# A minibinder for the enamine deaminase RidA

The target is RidA, a YjgF/YER057c/UK114 family enamine deaminase from Actinomycetes.

Target sequence: MRAAHCGKQPPPDGGRTWASAGNHPYGSARGPAEIPLRPVTQAVRLIRMTAEISRINPDQLHPTPGYHHITVVEAGRTAFLAGQCPLDRDGALVGPGDLDVQIDQVAANALLALAAVGAEPSRVVRSVIYVVSDDVTELGAAWRRLTGSVIGPAFTTASTLLGVARLGFPGQLIEVDLTAALSG

Starting binder sequence: MKYKLKEIESENSFALYIIDEKGRLVFAMVGYLDSGRIYVQVKPDFDSKKFKKEFKEKFEEWKKKQ

A model of the two together, with the target as the first chain:
Amino acid sequence: MRAAHCGKQPPPDGGRTWASAGNHPYGSARGPAEIPLRPVTQAVRLIRMTAEISRINPDQLHPTPGYHHITVVEAGRTAFLAGQCPLDRDGALVGPGDLDVQIDQVAANALLALAAVGAEPSRVVRSVIYVVSDDVTELGAAWRRLTGSVIGPAFTTASTLLGVARLGFPGQLIEVDLTAALSG
Amino acid sequence: MKYKLKEIESENSFALYIIDEKGRLVFAMVGYLDSGRIYVQVKPDFDSKKFKKEFKEKFEEWKKKQ
Repeated sequence: MRAAHCGKQPPPDGGRTWASAGNHPYGSARGPAEIPLRPVTQAVRLIRMTAEISRINPDQLHPTPGYHHITVVEAGRTAFLAGQCPLDRDGALVGPGDLDVQIDQVAANALLALAAVGAEPSRVVRSVIYVVSDDVTELGAAWRRLTGSVIGPAFTTASTLLGVARLGFPGQLIEVDLTAALSG
Repeated sequence: MKYKLKEIESENSFALYIIDEKGRLVFAMVGYLDSGRIYVQVKPDFDSKKFKKEFKEKFEEWKKKQ
């Protein structure tokens, strides 16, 4: 099995499912193309005096495509999310055999989980992405779909992308583990 | 098709989301008090216009109560 190197590919245009969450506060000017999510209003970014979250790429390390080598968080409350899976409310797998549909469901689930603790996706300080695949091209596509999703800002801090042999639910192809710094 | 309309609140966020009869998420909007940012996720082919309007009204009302 070959593990992919994190963050090697730029975000692609989204797929055919729930693409185009629309808001891309970190550099996208337009809502994504696809389907069905309509482009959404770009959120207004408020500037805080302190960045409780510092993103650091030392010059001696390779350039990264959106994530950062190091994320430093000031003391405060931290939310550790359980790994987000492509399950619906009743625990049934959404998108059997379809990685893109599963990614979109994970992004939607993660958005709601973050909302429950009042954390914007940009407050995610650590992420791990598990993809059932031994194909680095597929790992890159998953990265691009996630970075282009409604939770794309979550992947601008320290991040790890792994190909794995299997995940815990039958038919599961993707899982995303997030840690967020809460502002209060 | 029947939908269940649901809400999530925290001290810093308000979300309105819709689950279809199969339990699948077809619509979500989340607004944040501190930044004012709004995030939207809508399933393909879901007619979201009235629910986007409903979210905006509820989000503004929720903010007034904070």

Every structure and binding effect described here is computed, with none measured.

## The binder's loops and strands

Does the variant carrying the loop substitutions Asp34Asn and Pro44Lys lose affinity for the target? No, predicted affinity is about the same. Asn34 removes a negative charge near the target's Glu120, and Lys44 gains a backbone hydrogen bond with the target's Thr17. These apparent benefits bring no net gain, so the starting design remains the current lead.

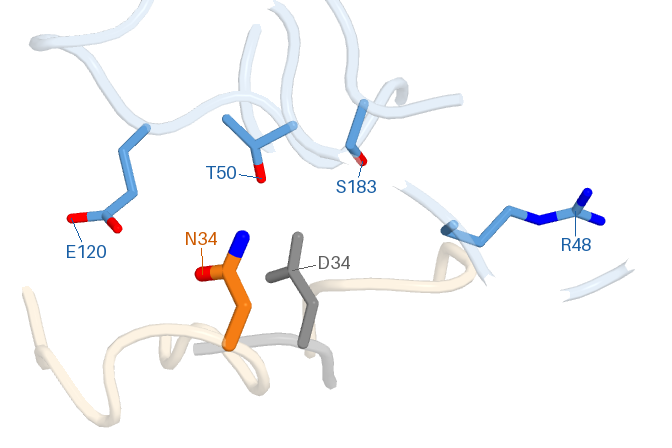
Asp34Asn near the target's Arg48, Glu120 and Ser183, with the old side chain gray, the new one orange and target residues blue. These views use one predicted model apiece and draw its polar contacts as dashes; only those that persist from model to model count as bonds in the text.

What happens to binding with Val26Glu in strand 3, Ser35Phe in a loop and Gln41Ile in strand 4? It probably deteriorates sharply. Ile41 extends its contacts from the target's Ala108 to Leu111 and Val150, but Phe35 cannot make serine's hydrogen bond to the target's Glu120. Glu26 adds a charge without finding a partner. Any of the three could contribute.

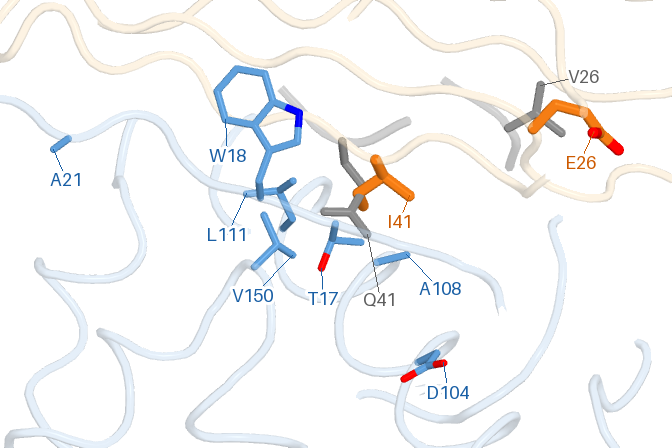
Gln41Ile and Val26Glu, with target residues including Ala108, Leu111 and Val150.

Is Ile18Ala, in strand 2, expected to increase affinity? Yes, an increase is expected. Neither side chain makes lasting contact with the target, so although the binder settles a little differently, the contacts do not explain the gain. This variant becomes the current lead.

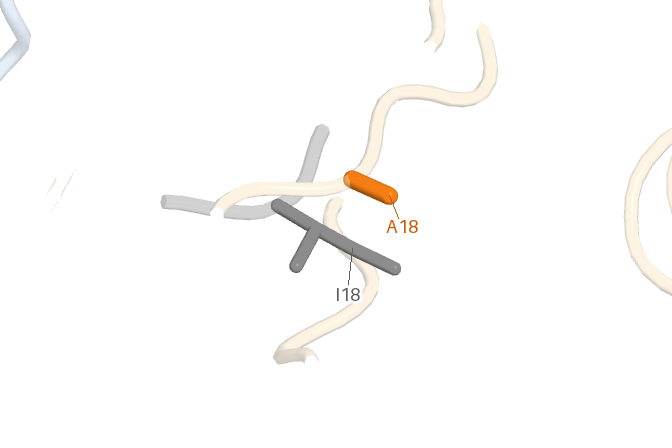
Ile18Ala, with no target residue close enough to draw.

## The surface facing target residues 108 to 120

How do Leu25Trp in a loop and Tyr32His in strand 3 affect recognition? Predicted recognition suffers badly, and the binder cannot be placed reliably. In the current lead, Leu25 rests against the target's Ala108 and Leu112, while Tyr32 covers target residues 118 to 120 and hydrogen-bonds to the Ala119 backbone. Tryptophan may be too bulky or histidine too short; this step cannot separate them.

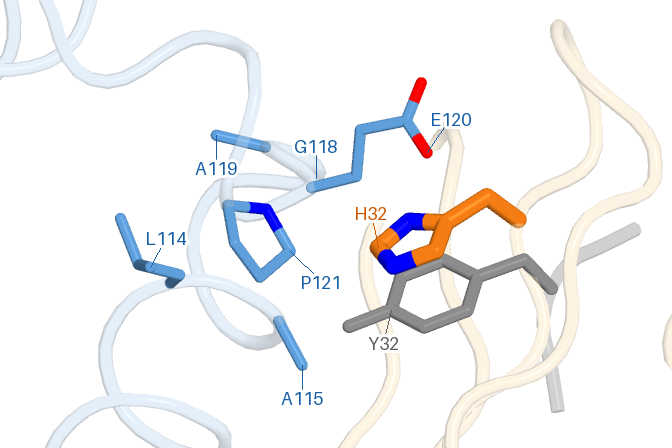
Tyr32His beside the target's Gly118, Ala119 and Glu120.

Should I expect the loop substitutions Leu33Ile and Ser35Asp to leave binding intact, or change it? Expect a large change for the worse. Position 33 has no stable target contact either way. Asp35 loses serine's hydrogen bond to the target's Glu120, and the binder docks differently. Charge repulsion is plausible, though Ile33 may contribute.

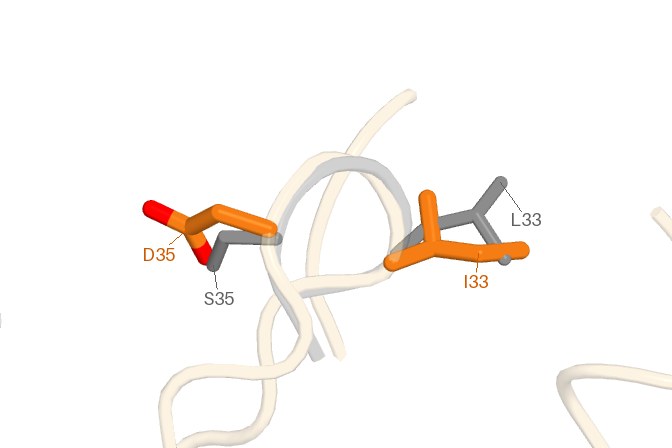
Ser35Asp and Leu33Ile, with the old binder laid onto the new pose and no target residue close enough to draw.

Does the binder bind better with Gly36Ala, in strand 4? No, it is predicted to bind far worse. Only a faint contact with the target's Ser28 disappears, which hardly explains the drop. The backbone here may need a shape that glycine adopts more easily.

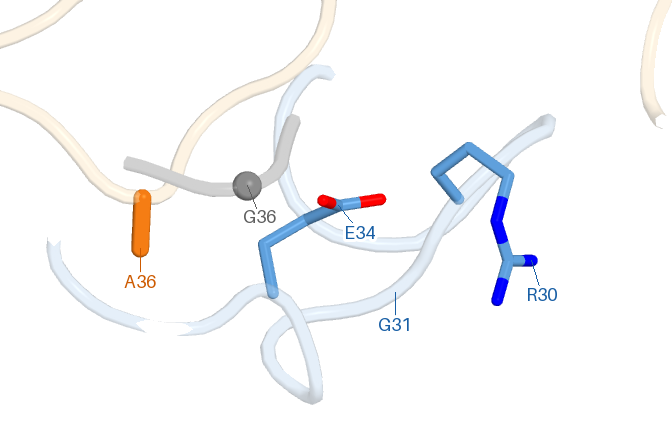
Gly36Ala with the target's Arg30, Gly31 and Glu34.

Do the loop substitutions Gly23Leu and Leu25Gln cost affinity? Yes, a large loss is predicted, with no dependable docking position. The binder's Gly23 previously grazed target residues 88 to 90, where leucine may not fit. Gln25 also brings a polar group to the site facing the target's nonpolar Ala108 and Leu112. Either could be responsible.

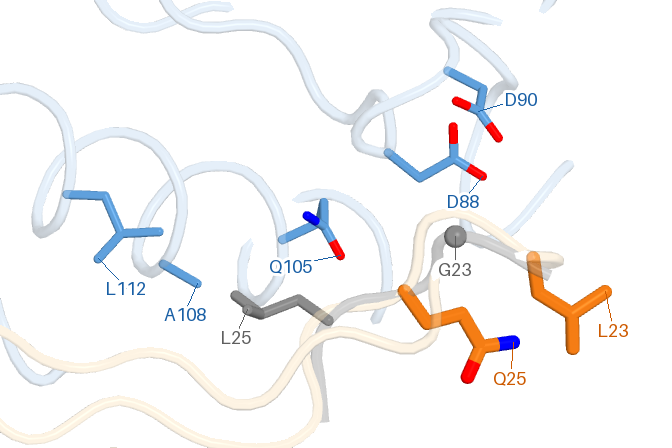
Leu25Gln and Gly23Leu laid onto the earlier design's pose, near the target's Asp88, Asp90, Ala108 and Leu112.

What happens to binding with Asn12Ile in a loop and Tyr32Trp in strand 3? It probably deteriorates greatly, and the binder's placement becomes uncertain. Asn12 and Tyr32 hydrogen-bond to the target's backbone at Gly118 and Ala119, respectively. Isoleucine has no polar group and tryptophan holds its donor elsewhere, so both bonds may be at risk.

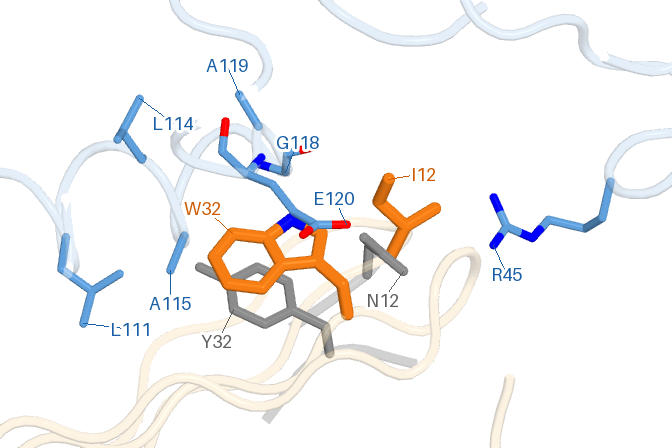
Tyr32Trp and Asn12Ile, with target residues including Gly118, Ala119 and Glu120.

## Strand 4 and the target's Glu120

Is Tyr39Phe, in strand 4, expected to increase affinity? No; a decrease is expected. The ring still lies against the target's Leu111, Glu120, Pro121 and Val150, but its hydrogen bond to Glu120 is gone. Since only the hydroxyl is removed, that bond probably matters.

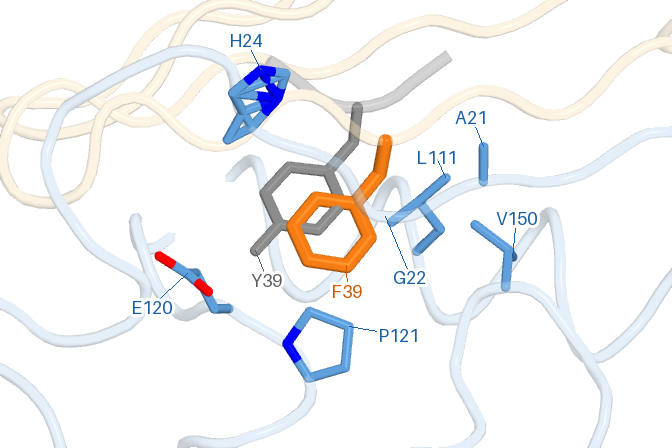
Tyr39Phe among the target's Leu111, Glu120, Pro121 and Val150.

How is recognition affected by Tyr17Gln in strand 2, Arg37Glu in strand 4 and Lys63Met in the helix? It suffers heavily in the prediction. Gln17 keeps little of tyrosine's contact with the target's Leu112, and Glu37 replaces a salt bridge to the target's Glu120 with a like charge. Met63 gives up only a marginal contact with the target's Arg30. The first two look likelier causes, but neither is isolated.

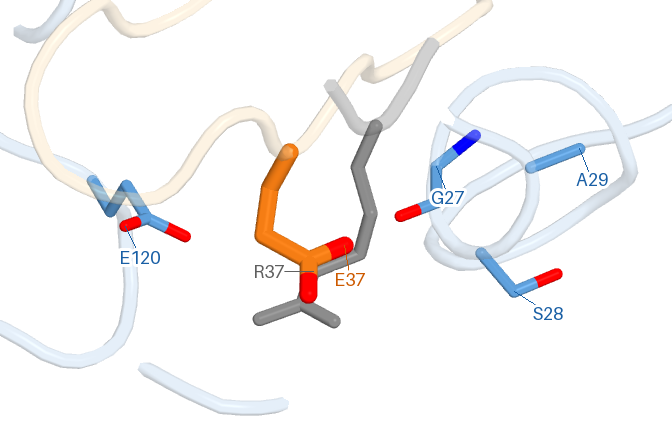
Arg37Glu with the target's Gly27, Ser28, Ala29 and Glu120.

Should I expect Tyr39Gln to preserve binding, or change it? Expect it to become much worse. Glutamine hydrogen-bonds to the target's Val150 backbone but loses Leu111 and Glu120, and the binder's neighbouring Tyr32 loses its bond to the target's Ala119. The drop exceeds phenylalanine's, suggesting that the ring matters as well as the hydrogen bond to Glu120.

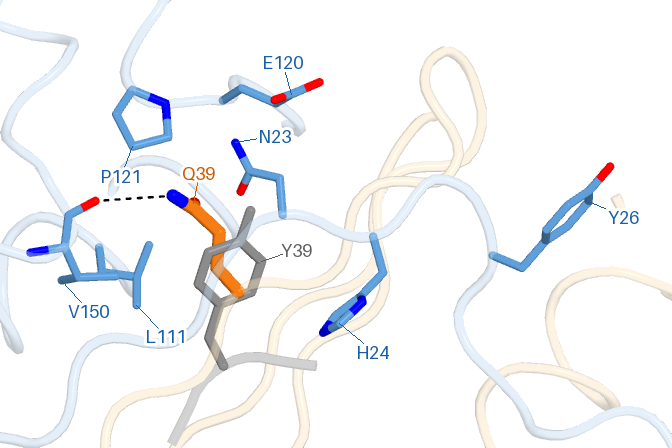
Tyr39Gln with target residues including Leu111, Glu120, Pro121 and Val150.

## Both edges of the binder's sheet

Does the binder bind better with Ile8Leu in strand 1 and Leu25Val in a loop? Yes, it is predicted to bind better. Leu8 trades the target's Leu112 for Ala115 while keeping Ala116. The smaller Val25 leaves the target's Leu112, keeps Ala108 and gains a backbone hydrogen bond to Gln105. The binder's Ser10 also bonds to the target's Ala115 backbone. The fit along the target helix may improve, though neither substitution can take sole credit. Both enter the current lead.

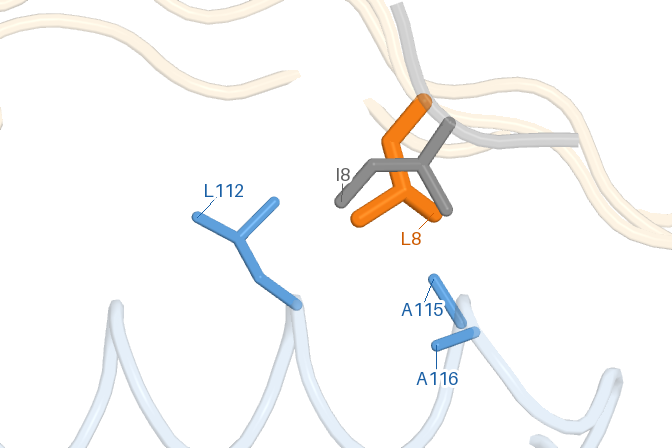
Ile8Leu against the target's Leu112, Ala115 and Ala116.

Does a variant with Arg24Tyr in a loop, plus Ile38Ser and Tyr39Trp in strand 4, lose affinity? Yes, the computed loss is large. Tyr24 keeps the target's Val94 but loses Val101 and arginine's salt bridge to Asp104. Position 38 only skims the target either way. Trp39 retains the hydrogen bond to the target's Glu120 while exchanging Val150 for Pro153. The missing salt bridge is one plausible cause.

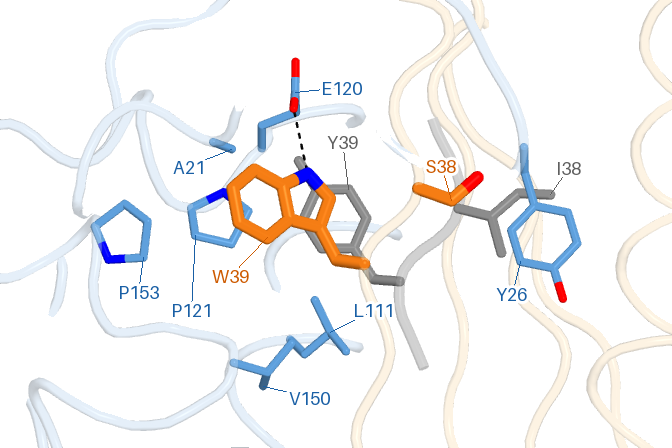
Tyr39Trp and Ile38Ser, with target residues including Glu120, Pro121, Val150 and Pro153.

What happens to binding with Lys6Tyr and Leu8Ile in strand 1 and Ile19Gln in strand 2? It probably improves. Two previously uninvolved positions now reach the target's Arg89: Tyr6 lies against it and Gln19 hydrogen-bonds to its backbone. Aromatic rings often pair well with arginine. The restored Ile8 returns from the target's Ala115 to Leu112. All three are carried into the current lead.

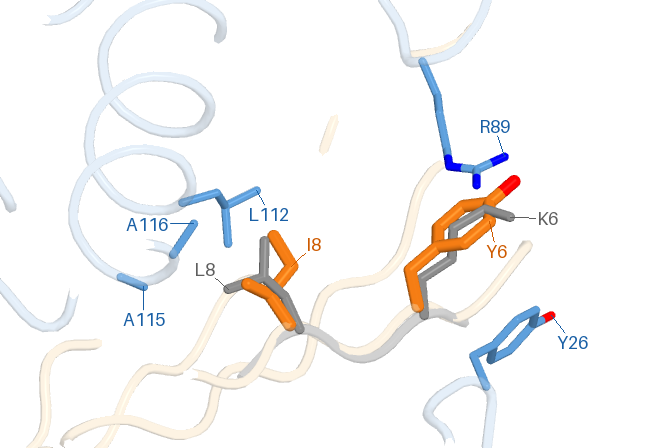
Leu8Ile and Lys6Tyr near the target's Arg89, Leu112 and Ala116, with the old binder laid onto the new pose.

Are Tyr32Met in strand 3 and Tyr39Trp in strand 4 expected to increase affinity? No; little change is expected, and the current lead stays. Met32 loses the target's Gly118 and the bond to Ala119. Trp39 keeps tyrosine's contacts, including the hydrogen bond to the target's Glu120, and adds Pro153. The effects may offset each other, but neither tyrosine appears irreplaceable.

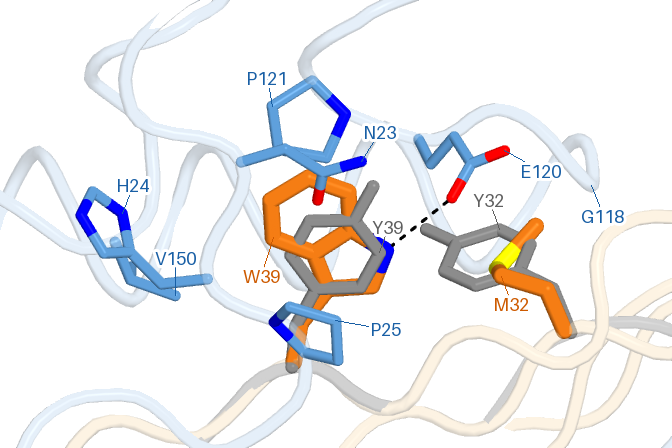
Tyr39Trp and Tyr32Met near the target's Glu120, Pro121 and Val150, with the old binder laid onto the new pose.

How does Tyr6Ser, in strand 1, affect recognition? Predicted recognition suffers. The short serine no longer reaches the target's Arg89, and the binder's Gln19 and Gly23 lose their hydrogen bonds to the target's Arg89 and Gln105. This single substitution suggests that Tyr6 helps hold that edge in place.

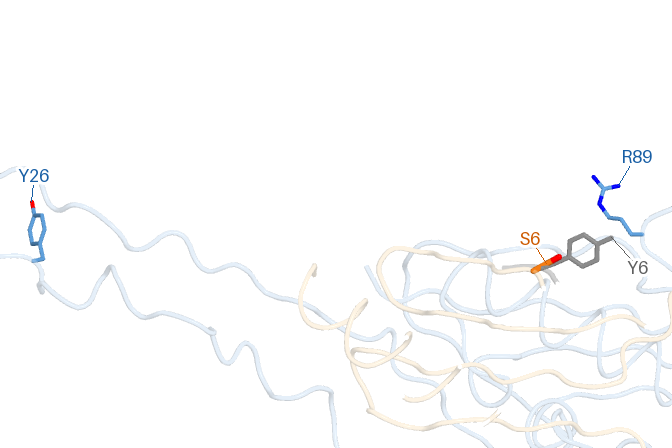
Tyr6Ser with the target's Tyr26 and Arg89.

## The whole interface

The best design overall differs from the start by Lys6Tyr, Ile18Ala, Ile19Gln and Leu25Val. It is predicted to bind far better, with a confidently modelled interface.

Final binder sequence: MKYKLYEIESENSFALYAQDEKGRVVFAMVGYLDSGRIYVQVKPDFDSKKFKKEFKEKFEEWKKKQ

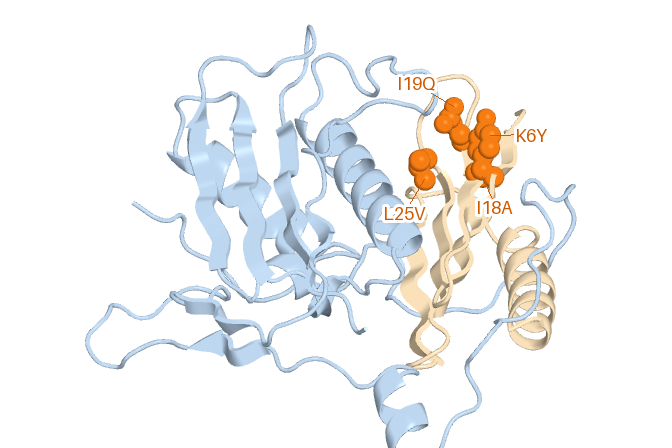
The final complex, with the target pale blue, the binder pale orange and side chains that differ from the start as orange spheres.

Along the target helix from Ala108 to Ala116, the predictions favor nonpolar contacts from the binder's Ile8, Tyr17, Val25 and Val30. Around the target's Glu120, they favor an aromatic hydrogen-bond donor at binder position 39, with Ser35 and the positive Arg37 nearby. The binder's Ser10, Asn12, Ser13 and Tyr32 bond to the target's backbone between Ala115 and Ala119. At the other edge, the favored design sets Tyr6 and Gln19 against the target's Arg89, and Arg24 against its Asp104. Binder positions 18 and 36 do best with alanine and glycine, for reasons the contacts leave open.

The predictions argue against alanine at binder position 36, serine at 6, and phenylalanine or glutamine at 39. Less certainly, since these come from combined substitutions, they discourage acidic residues at 35 and 37, bulk at 23, bulky or polar residues at 25, and giving up Asn12 or Arg24.